A nanobody on the helix and C-terminal tail of a barstar-domain protein

The target is a barstar-domain protein from Burkholderiales, a relative of the small protein that inhibits the ribonuclease barnase. The binder is a nanobody, a single antibody domain that reaches its target mainly through three loops, CDR1, CDR2 and CDR3. Every structure and every effect on binding described here is computed, not measured, and whether any of these designs really binds is unknown. Residues are numbered sequentially along each chain as shown, not by an antibody numbering scheme.

Target sequence: MLMETRKSVLDVSGATSPLYVRQAVARFLGLSLDRELTWEFLRESLVAGSEPSLPVKVTVIGLPRLAALYRDEGCELSAWLRGLEKRHPGISIQVSLHD

Starting nanobody sequence: QVQLQESGGGLVQAGGSLRLSCAASERTLDDYIIGWFRQGPGKEREFAAAISWLLDITYYADSVKGRFTISRDNDKNTVYLQMNSLKPDDTAVYYCAAISAADARYFEPGSGIAYWGQGTQVTVSS

Computed backbone of the complex, before any changes:
């Protein structure tokens, strides 16, 4: 019997603006894009919800390049990911060096 | 351009520990990924560990995860590789490497756009 870790991808490699990044996070969370997206709101969204019953592996694509192009946004996303991992111990974050 | 100087290599018994250092010449490393590759006798150079300077995000090859720890000292523009529980298979020349974070996808063995140190020998005896 094959046991699979659920996998999710947060892809910011195509980011052309800081807003793109917050929209990518909102889509990852299943949030509506028709509201103001701030990092404060996205951090608050980490507090809601149940802990996953199965391991979840989140692959983050494009973060090193994002931080080179949009420093503040890269730092905010990095901090947000640390918060996600801290809040949800069943989630494993893997940041990719490659796109 | 970035110049890299490795130090800390040597001979150590299996199960032992060693700490490698890599000093970088650049004034600020915020835009860089810096890390370590290694090449064992008769083997291809392979990735070992890296750190995104600005983000303080670390990356490890599966073969060293849990045994090696990469860290940085921002004041000294220096990266450290703490190697614990060393095995004979860890014997290699360890190369420090750096690349612009914008070029992170090219941080791989043999990269022509990465900057490379001269290497430091680590020998792990039985």
């Amino acid at each position: 019997m094959l046991m699979e870790t659920r996998k999710s991808v947060l892809d910011v490699s195509g980011a052309t603006s800081p807003l793109y990044v917050r929209q990518a996070v909102a889509r990852f969370l299943g949030l509506s894009l028709d509201r103001e997206l701030t990092w404060e709101f996205l951090r608050e969204s980490l507090v809601a919800g149940s802990e996953p019953s199965l391991p979840v592996k989140v692959t983050v694509i494009g973060l090193p390049r994002l931080a080179a192009l949009y420093r503040d946004e890269g730092c905010e996303l990095s901090a947000w990911l640390r918060g996600l991992e801290k809040r949800h111990p069943g989630i494993s974050i893997q940041v990719s060096l490659h796109d | 351009q970035v110049q890299l100087q490795e130090s800390g290599g040597g001979l150590v018994q299996a199960g032992g520990s060693l700490r490698l250092s890599c000093a970088a010449s650049e004034r600020t490393l915020d835009d860089y990924i810096i890390g370590w590759f290694r090449q064992g006798p008769g083997k291809e150079r392979e990735f070992a560990a890296a750190i995104s300077w600005l983000l303080d995000i670390t990356y490890y090859a599966d073969s060293v995860k849990g045994r090696f720890t990469i860290s940085r000292d921002n004041d000294k523009n220096t990266v450290y590789l703490q190697m614990n529980s060393l095995k004979p298979d860890d014997t290699a020349v360890y190369y420090c490497a750096a690349i612009s974070a914008a070029d992170a996808r090219y941080f791989e063995p043999g990269s022509g756009i990465a900057y490379w140190g001269q290497g430091t020998q680590v020998t792990v005896s039985s």

The site on the target has two parts. One is a helical stretch from Leu63 to Arg82, which offers greasy side chains (Leu63, Pro64, Ala67, Ala68, Cys75) beside the positive charges of Arg65, Arg71 and Arg82. The other is the C-terminal end, Val95 to Asp99, which offers Val95 and Leu97, exposed backbone, and a negative charge at Asp99.

In the starting model, CDR2 of the nanobody supplies much of the contact. Its Leu55 sits among target residues Leu63, Ala67, Cys75 and Ser78; Leu54 lies against Arg71 and Cys75; Ile57 and Tyr59 cover Val95, with Tyr59 also on Leu97. In CDR1, Asp30 forms a salt bridge with Arg71, and Ile33 touches Pro64 and Leu97. Framework residue Phe47 adds contact with Leu97. In CDR3, Ala104 meets Pro64, and the backbone of Arg105 hydrogen-bonds to His98. Each variant below is built on the running best, and its substitutions are kept only if it is predicted to bind better.

The first variant places leucine in place of Ile33, in CDR1. According to the prediction, the Ile33 variant binds the target worse than the running best, so isoleucine stays. Ile33 bridges Pro64 and Leu97 of the target, whereas the leucine keeps only Pro64. The two side chains are equally greasy and similar in size, so the difference probably lies in shape: the branching of isoleucine seems to suit this spot better.

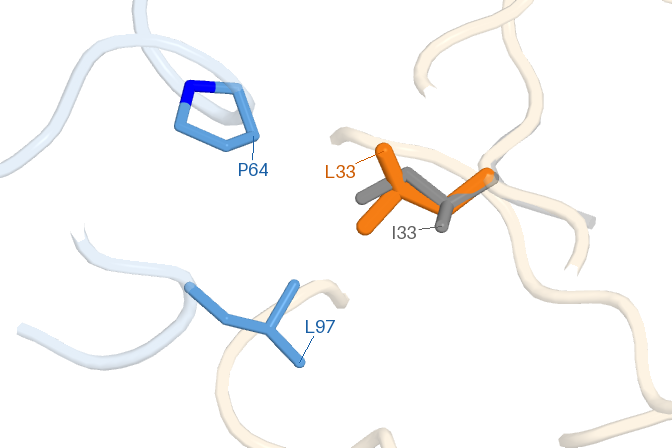
Leucine in place of Ile33 near target residues Pro64 and Leu97, with the old side chain in gray, the new one in orange and the target's residues in blue. Throughout, dashed lines are the polar contacts of just the one model drawn; some don't hold up in repeat predictions, and the text doesn't count them.

The next variant carries leucine in place of Tyr59, in CDR2. Here's the takeaway for this substitution: predicted binding holds steady, and tyrosine is retained. The leucine still covers Val95 and Leu97 of the target and adds Ser96. Around it, the nanobody's Phe107 gains contact with Leu97, while Ile33 and Phe47 lose theirs and Ala104 leaves Pro64. These gains and losses may simply cancel, with a greasy side chain preserved at the center.

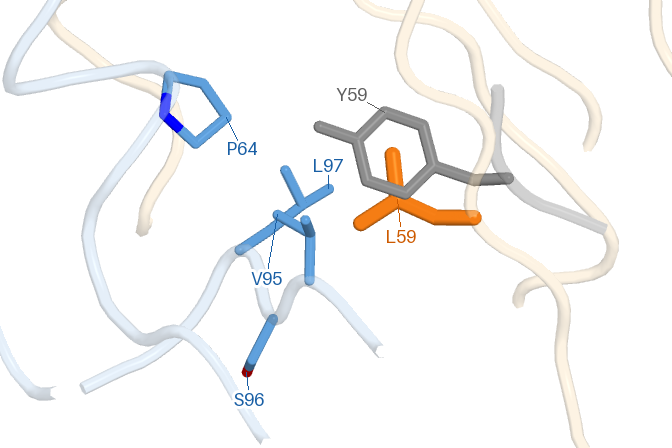
Leucine in place of Tyr59 near target residues Pro64, Val95, Ser96 and Leu97.

Attention moves to the middle of CDR2, with glutamine in place of Leu55. With this substitution, the predicted hold of the binder on the target loosens greatly, and leucine stays. Leu55 is buried against Leu63, Ala67, Cys75 and Ser78 of the target. For the glutamine variant the model gives no trustworthy placement, so there are no new contacts to interpret. A likely reason is that a polar side chain is a poor replacement for a greasy one in such apolar surroundings.

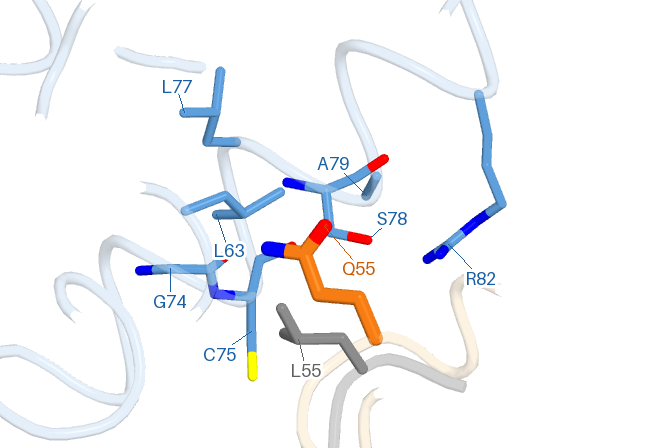
Glutamine in place of Leu55, laid onto the earlier design's pose, near target residues including Leu63, Cys75, Ser78 and Arg82.

Two CDR2 substitutions come together in the following variant: glutamic acid in place of Leu54 and phenylalanine in place of Ile57. Of the two, the running best and this double variant, the better predicted binder of the target is the running best, by a wide margin; neither substitution is kept. Leu54 rests on Arg71 and Cys75 of the target, and Ile57 on Leu63 and Val95. Again the model cannot place the variant reliably. The new negative charge, the bulkier ring or both could be at fault, and this variant cannot separate them.

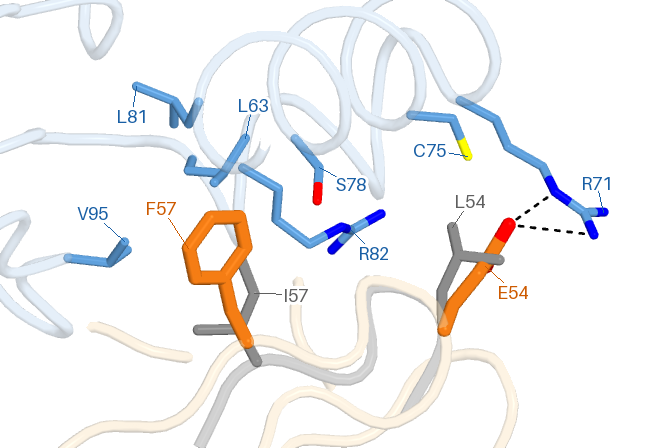
Glutamic acid in place of Leu54 and phenylalanine in place of Ile57, near target residues including Leu63, Arg71, Cys75 and Val95.

Another pair joins CDR2 and CDR3: histidine in place of Ser52 and asparagine in place of Arg105. According to the prediction, this double variant binds the target far better than the running best, and both substitutions are carried forward. Ser52 has no steady contact with the target, while His52 lies against Pro64. Arg105 offers only a backbone hydrogen bond to His98; the side chain of Asn105 instead hydrogen-bonds with both the backbone and the side chain of Asp99. Nearby, Tyr59 adds contact with Ser96, Ala101 with Pro64, and the backbone of Ala104 hydrogen-bonds to His98. The new polar contacts at Asp99 plausibly help, but the two substitutions are not tested apart, so the credit remains shared.

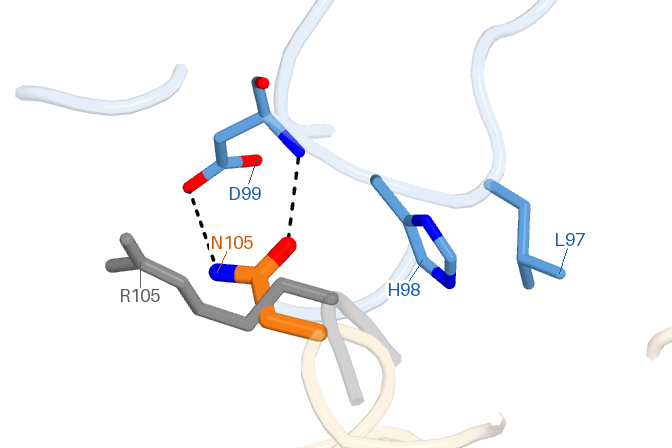
Asparagine in place of Arg105 near target residues Leu97, His98 and Asp99.

Position 59 returns, now with histidine in place of Tyr59. Here's the takeaway for this substitution: predicted binding deteriorates sharply, and tyrosine stays. The tyrosine covers Val95, Ser96 and Leu97 of the target. The histidine touches only Leu97, though its side chain gains a hydrogen bond to the backbone of Val95. Leu55 and Asn105 pick up new contacts with Ser78 and His98 respectively, but Ala104 leaves Pro64, and Phe107 loses both its contact with Leu97 and its backbone hydrogen bond to His98. The smaller, more polar ring probably gives up more greasy contact than the hydrogen bond repays.

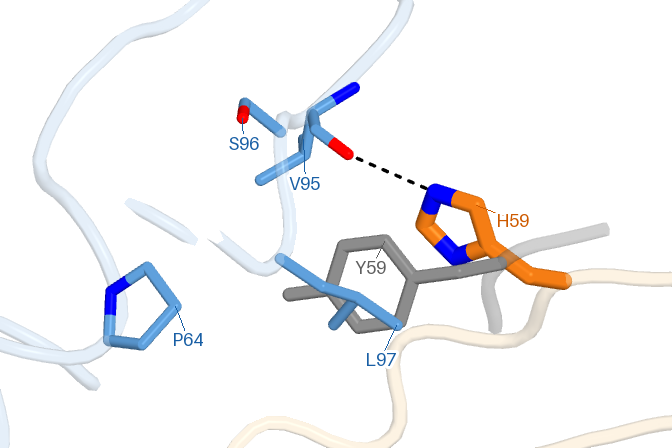
Histidine in place of Tyr59 near target residues Pro64, Val95, Ser96 and Leu97.

Next comes serine in place of Leu55. With this substitution, the predicted hold of the binder on the target loosens greatly, and leucine is kept. In the running best, Leu55 contacts Leu63, Ala67 and Cys75 of the target, and its backbone hydrogen-bonds to Arg82. Ser55 retains only a marginal touch on Cys75, and the whole binder shifts. The salt bridge from Asp30 to Arg71 disappears, as do the contacts of His52 with Pro64 and Leu54 with Cys75. The nanobody's Asp62 forms a new salt bridge with the target's Lys57, evidently without making up the loss. Serine is probably too small and too polar to fill leucine's place.

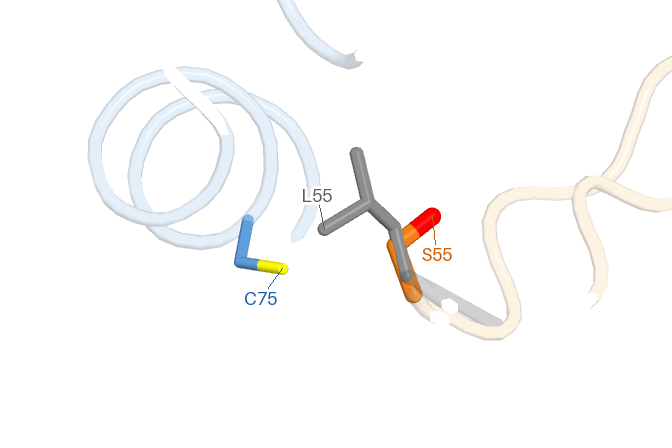
Serine in place of Leu55 near target residue Cys75, with the old binder laid onto the new pose.

A further variant puts tryptophan in place of Tyr59. Of the two, the running best and this variant, the better predicted binder of the target is the variant, and tryptophan is carried forward. Trp59 touches Pro64, Ser96 and Leu97 of the target, and its side chain hydrogen-bonds to the backbone of Val95. It gives up tyrosine's packing against Val95, and Ile33, Ala101 and Ala104 all move off Pro64. The larger aromatic surface is a reasonable explanation; the histidine variant had the same hydrogen bond and fared badly, so that bond alone is not enough.

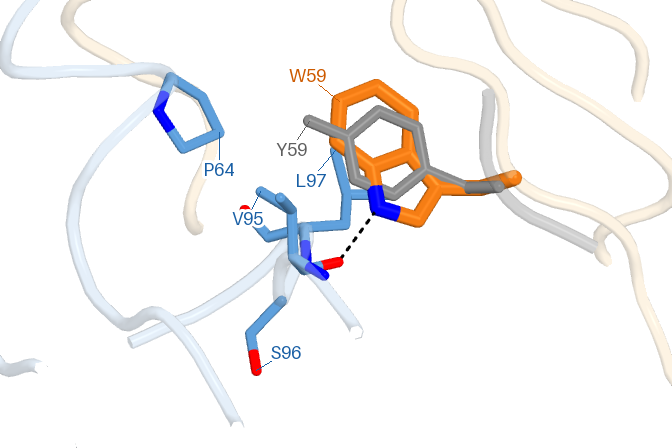
Tryptophan in place of Tyr59 near target residues Pro64, Val95, Ser96 and Leu97.

In CDR3, the following variant has isoleucine in place of Ala102. According to the prediction, it binds the target no differently from the running best, and alanine remains. Ala102 only grazes Arg65 and Ala68 of the target, while the isoleucine makes firmer contact with Ala68. The contacts do not show why this brings no benefit.

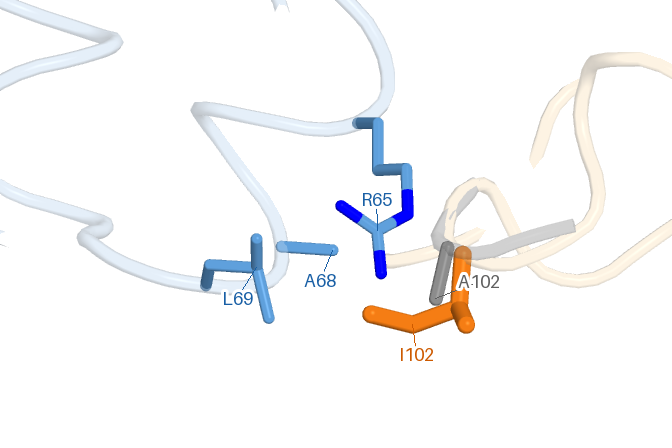
Isoleucine in place of Ala102 near target residues Arg65, Ala68 and Leu69.

Back in CDR2, valine stands in place of Leu54. Here's the takeaway for this substitution: predicted binding deteriorates, and leucine stays. Leu54 lies on Arg71 and Cys75 of the target, but the valine keeps no steady contact with either. His52 also comes away from Pro64, although Trp59 gains Val95. The shorter side chain probably does not reach far enough.

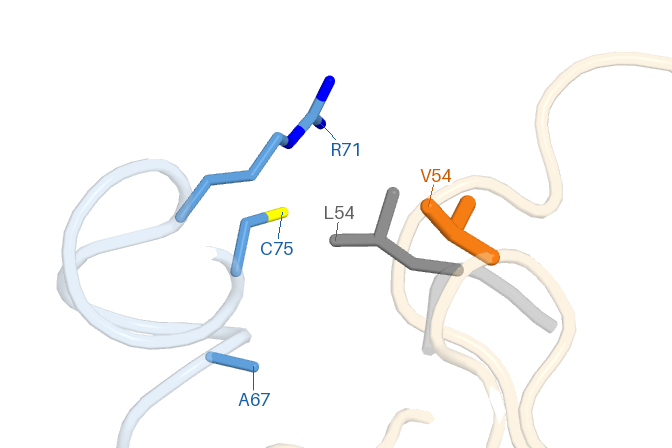
Valine in place of Leu54 near target residues Ala67, Arg71 and Cys75.

Another double variant combines asparagine in place of Leu55 with tryptophan in place of Ala102. With this pair, the predicted hold of the binder on the target loosens greatly, and neither substitution is kept. The model offers no dependable placement, so nothing can be read from new contacts. A polar residue at position 55 is a plausible cause, given the glutamine and serine variants, but the bulky tryptophan may contribute too.

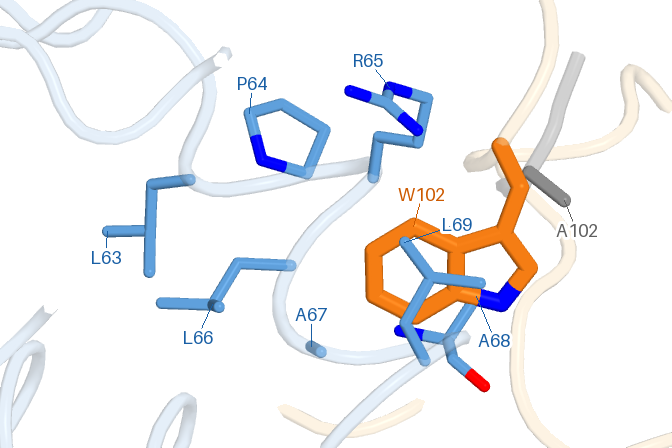
Tryptophan in place of Ala102, laid onto the earlier design's pose, near target residues including Pro64, Arg65, Ala68 and Leu69.

The next substitution, in CDR1, is glutamic acid in place of Asp30. Of the two, the running best and this variant, the better predicted binder of the target is neither, and aspartic acid is retained. Both acids form a salt bridge with the target's Arg71, though the glutamic acid loses the closer packing against it. Keeping the negative charge opposite the arginine is probably what matters most.

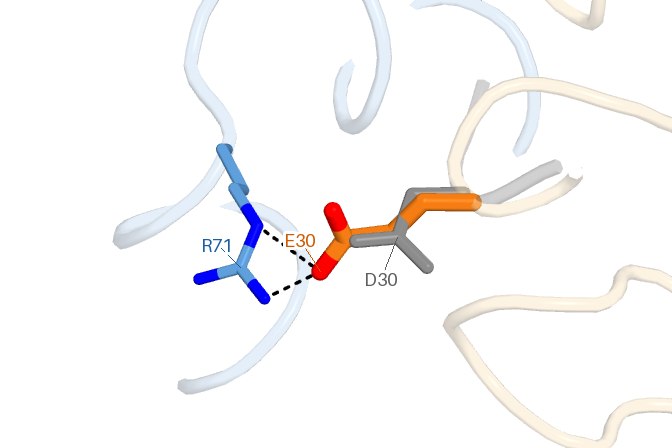
Glutamic acid in place of Asp30 near target residue Arg71.

Two CDR3 positions then change together: glycine in place of Ala102 and valine in place of Phe107. According to the prediction, this variant binds the target worse than the running best, and both substitutions are dropped. Gly102 grazes Arg65 and Ala68 just as alanine does. Val107 contacts Leu97 but loses the backbone hydrogen bond that Phe107 makes to His98. Elsewhere, Ala101 gains Pro64, while Asp30 loses packing on Arg71, Trp59 loses Ser96, and Asn105 loses its hydrogen bond to the backbone of Asp99. The change at position 107 is a plausible source of the loss, but the pair does not prove it.

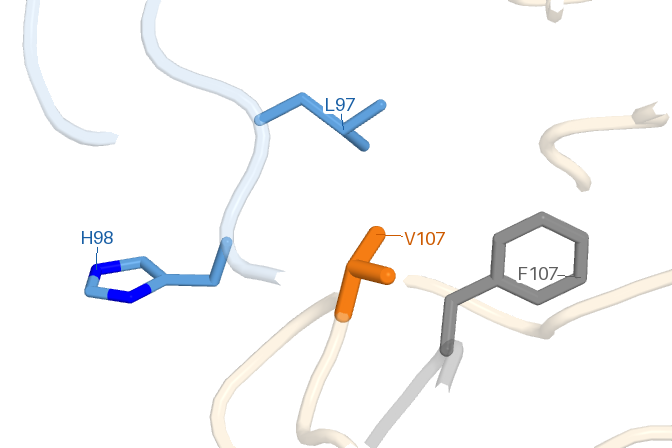
Valine in place of Phe107 near target residues Leu97 and His98.

Position 102 is also tried with valine in place of Ala102. Here's the takeaway for this substitution: predicted binding holds steady, and alanine stays. The valine rests on Leu69 of the target instead of grazing Arg65 and Ala68. As with isoleucine, extra greasy contact here brings no predicted gain, which suggests that this position carries little of the binding.

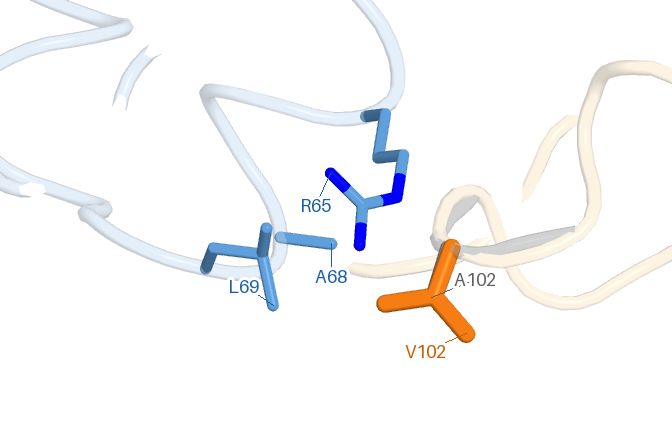
Valine in place of Ala102 near target residues Arg65, Ala68 and Leu69.

Two positions along, isoleucine stands in place of Ala104. With this substitution, the predicted hold of the binder on the target is unchanged, and alanine remains. Ala104 only skims Pro64, Leu97 and His98, whereas the isoleucine contacts Leu97 firmly and its backbone hydrogen-bonds to His98. Meanwhile the neighboring Asn105 loses its packing on Asp99 and one of its hydrogen bonds there. Gain and loss may offset each other.

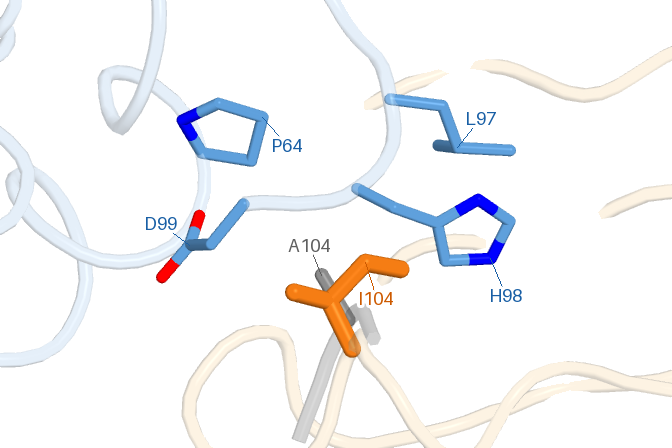
Isoleucine in place of Ala104 near target residues Pro64, Leu97, His98 and Asp99.

A variant at the neighboring stretch of CDR3 has asparagine in place of Ala101. Of the two, the running best and this variant, the better predicted binder of the target is the variant, and asparagine is carried forward. Ala101 merely brushes Pro64, Arg65 and Ala68, while Asn101 settles against Ala68. In CDR2, the backbone of Asp56 gains a hydrogen bond to Arg82, and Leu55 loses contact with Ala67. The longer side chain may simply reach the helix better.

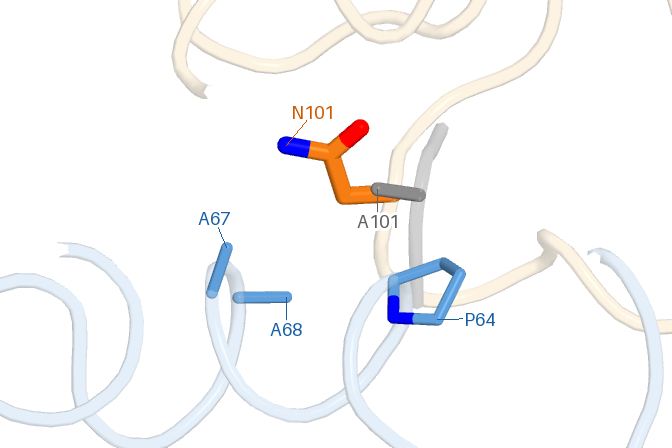
Asparagine in place of Ala101 near target residues Pro64, Ala67 and Ala68.

Position 105 is now tested by itself, with valine in place of Asn105. According to the prediction, this variant binds the target far worse than the running best, and asparagine stays. Asn105 holds Asp99 through side-chain hydrogen bonds to its backbone and side chain. Valine's side chain cannot form hydrogen bonds, which probably explains much of the loss, although the model finds no reliable placement to confirm it.

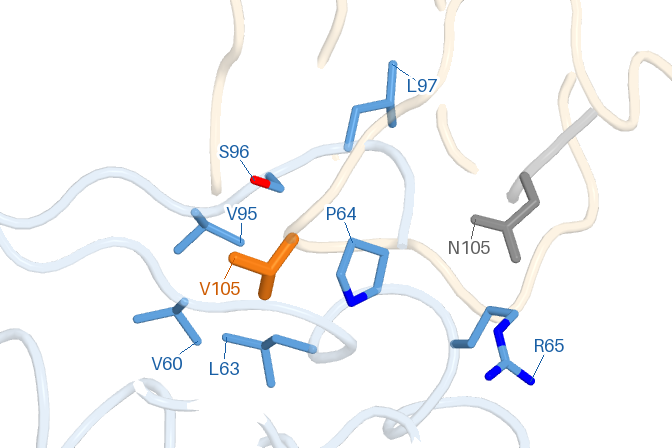
Valine in place of Asn105, laid onto the earlier design's pose, near target residues including Pro64, Val95, Ser96 and Leu97.

The last variant has tyrosine at two positions, in place of Trp59 and in place of Asn105. Here's the takeaway for this pair: predicted binding deteriorates sharply, and neither substitution is kept. Tyr59 regains Val95 and keeps Ser96 and Leu97, but loses Pro64 and the hydrogen bond to the backbone of Val95. Tyr105 contacts His98, with a backbone hydrogen bond to it, and gives up Asp99 entirely. His52 and Asp56 also lose their hydrogen bonds to Pro64 and Arg82. Losing the polar side chain at Asp99 is a likely contributor, but the two changes cannot be separated.

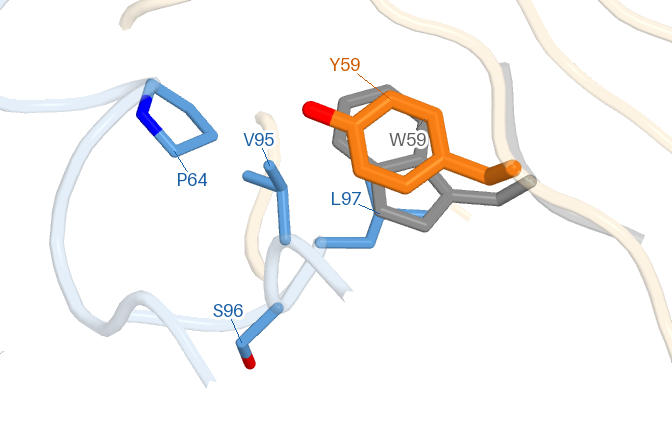
Tyrosine in place of Trp59 near target residues Pro64, Val95, Ser96 and Leu97.

The overall best is therefore the design with asparagine at position 101, which carries four substitutions: histidine in place of Ser52, tryptophan in place of Tyr59, asparagine in place of Ala101 and asparagine in place of Arg105. It is predicted to bind far better than the starting nanobody.

Final nanobody sequence: QVQLQESGGGLVQAGGSLRLSCAASERTLDDYIIGWFRQGPGKEREFAAAIHWLLDITWYADSVKGRFTISRDNDKNTVYLQMNSLKPDDTAVYYCAAISNADANYFEPGSGIAYWGQGTQVTVSS

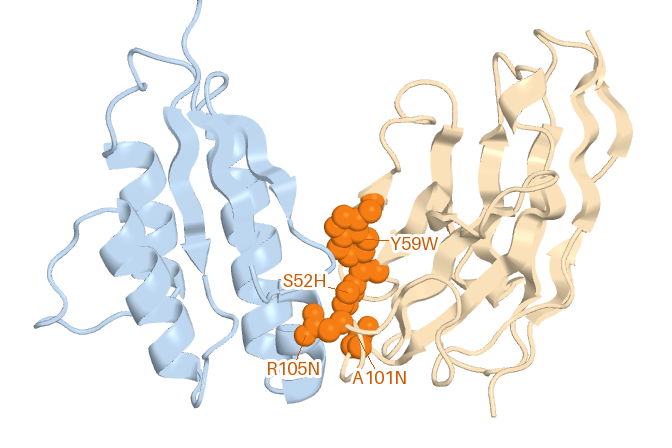
The whole final complex, with the target in pale blue, the nanobody in pale orange and the side chains that differ from the start as orange spheres.

For this target, the predictions favor a binder that combines a greasy CDR2 with a few well-placed polar groups. Position 55 needs leucine against Leu63 and Cys75: glutamine and serine each cost a great deal, and asparagine fails in company with another change. Position 54 also favors leucine, since valine is too short and glutamic acid fails only as part of a pair. At position 59, a broad aromatic side chain suits the surface formed by Pro64, Ser96 and Leu97. Tryptophan is favored over tyrosine, leucine matches tyrosine in the starting design, and histidine is to be avoided.

At position 33, isoleucine is preferred to leucine. Position 30 calls for a negative charge facing Arg71, and either acid serves. Position 105 favors asparagine, whose side chain can hydrogen-bond with Asp99; valine is strongly disfavored, and tyrosine is doubtful because it is tried only alongside another change. Asparagine at position 101 helps, while positions 102 and 104 tolerate larger greasy residues without rewarding them. Histidine at position 52 and phenylalanine at position 107 look useful, but neither is tested alone. Above all, the predictions advise against placing small or polar side chains where leucine 55 meets the helix, and against giving up the polar contact with Asp99.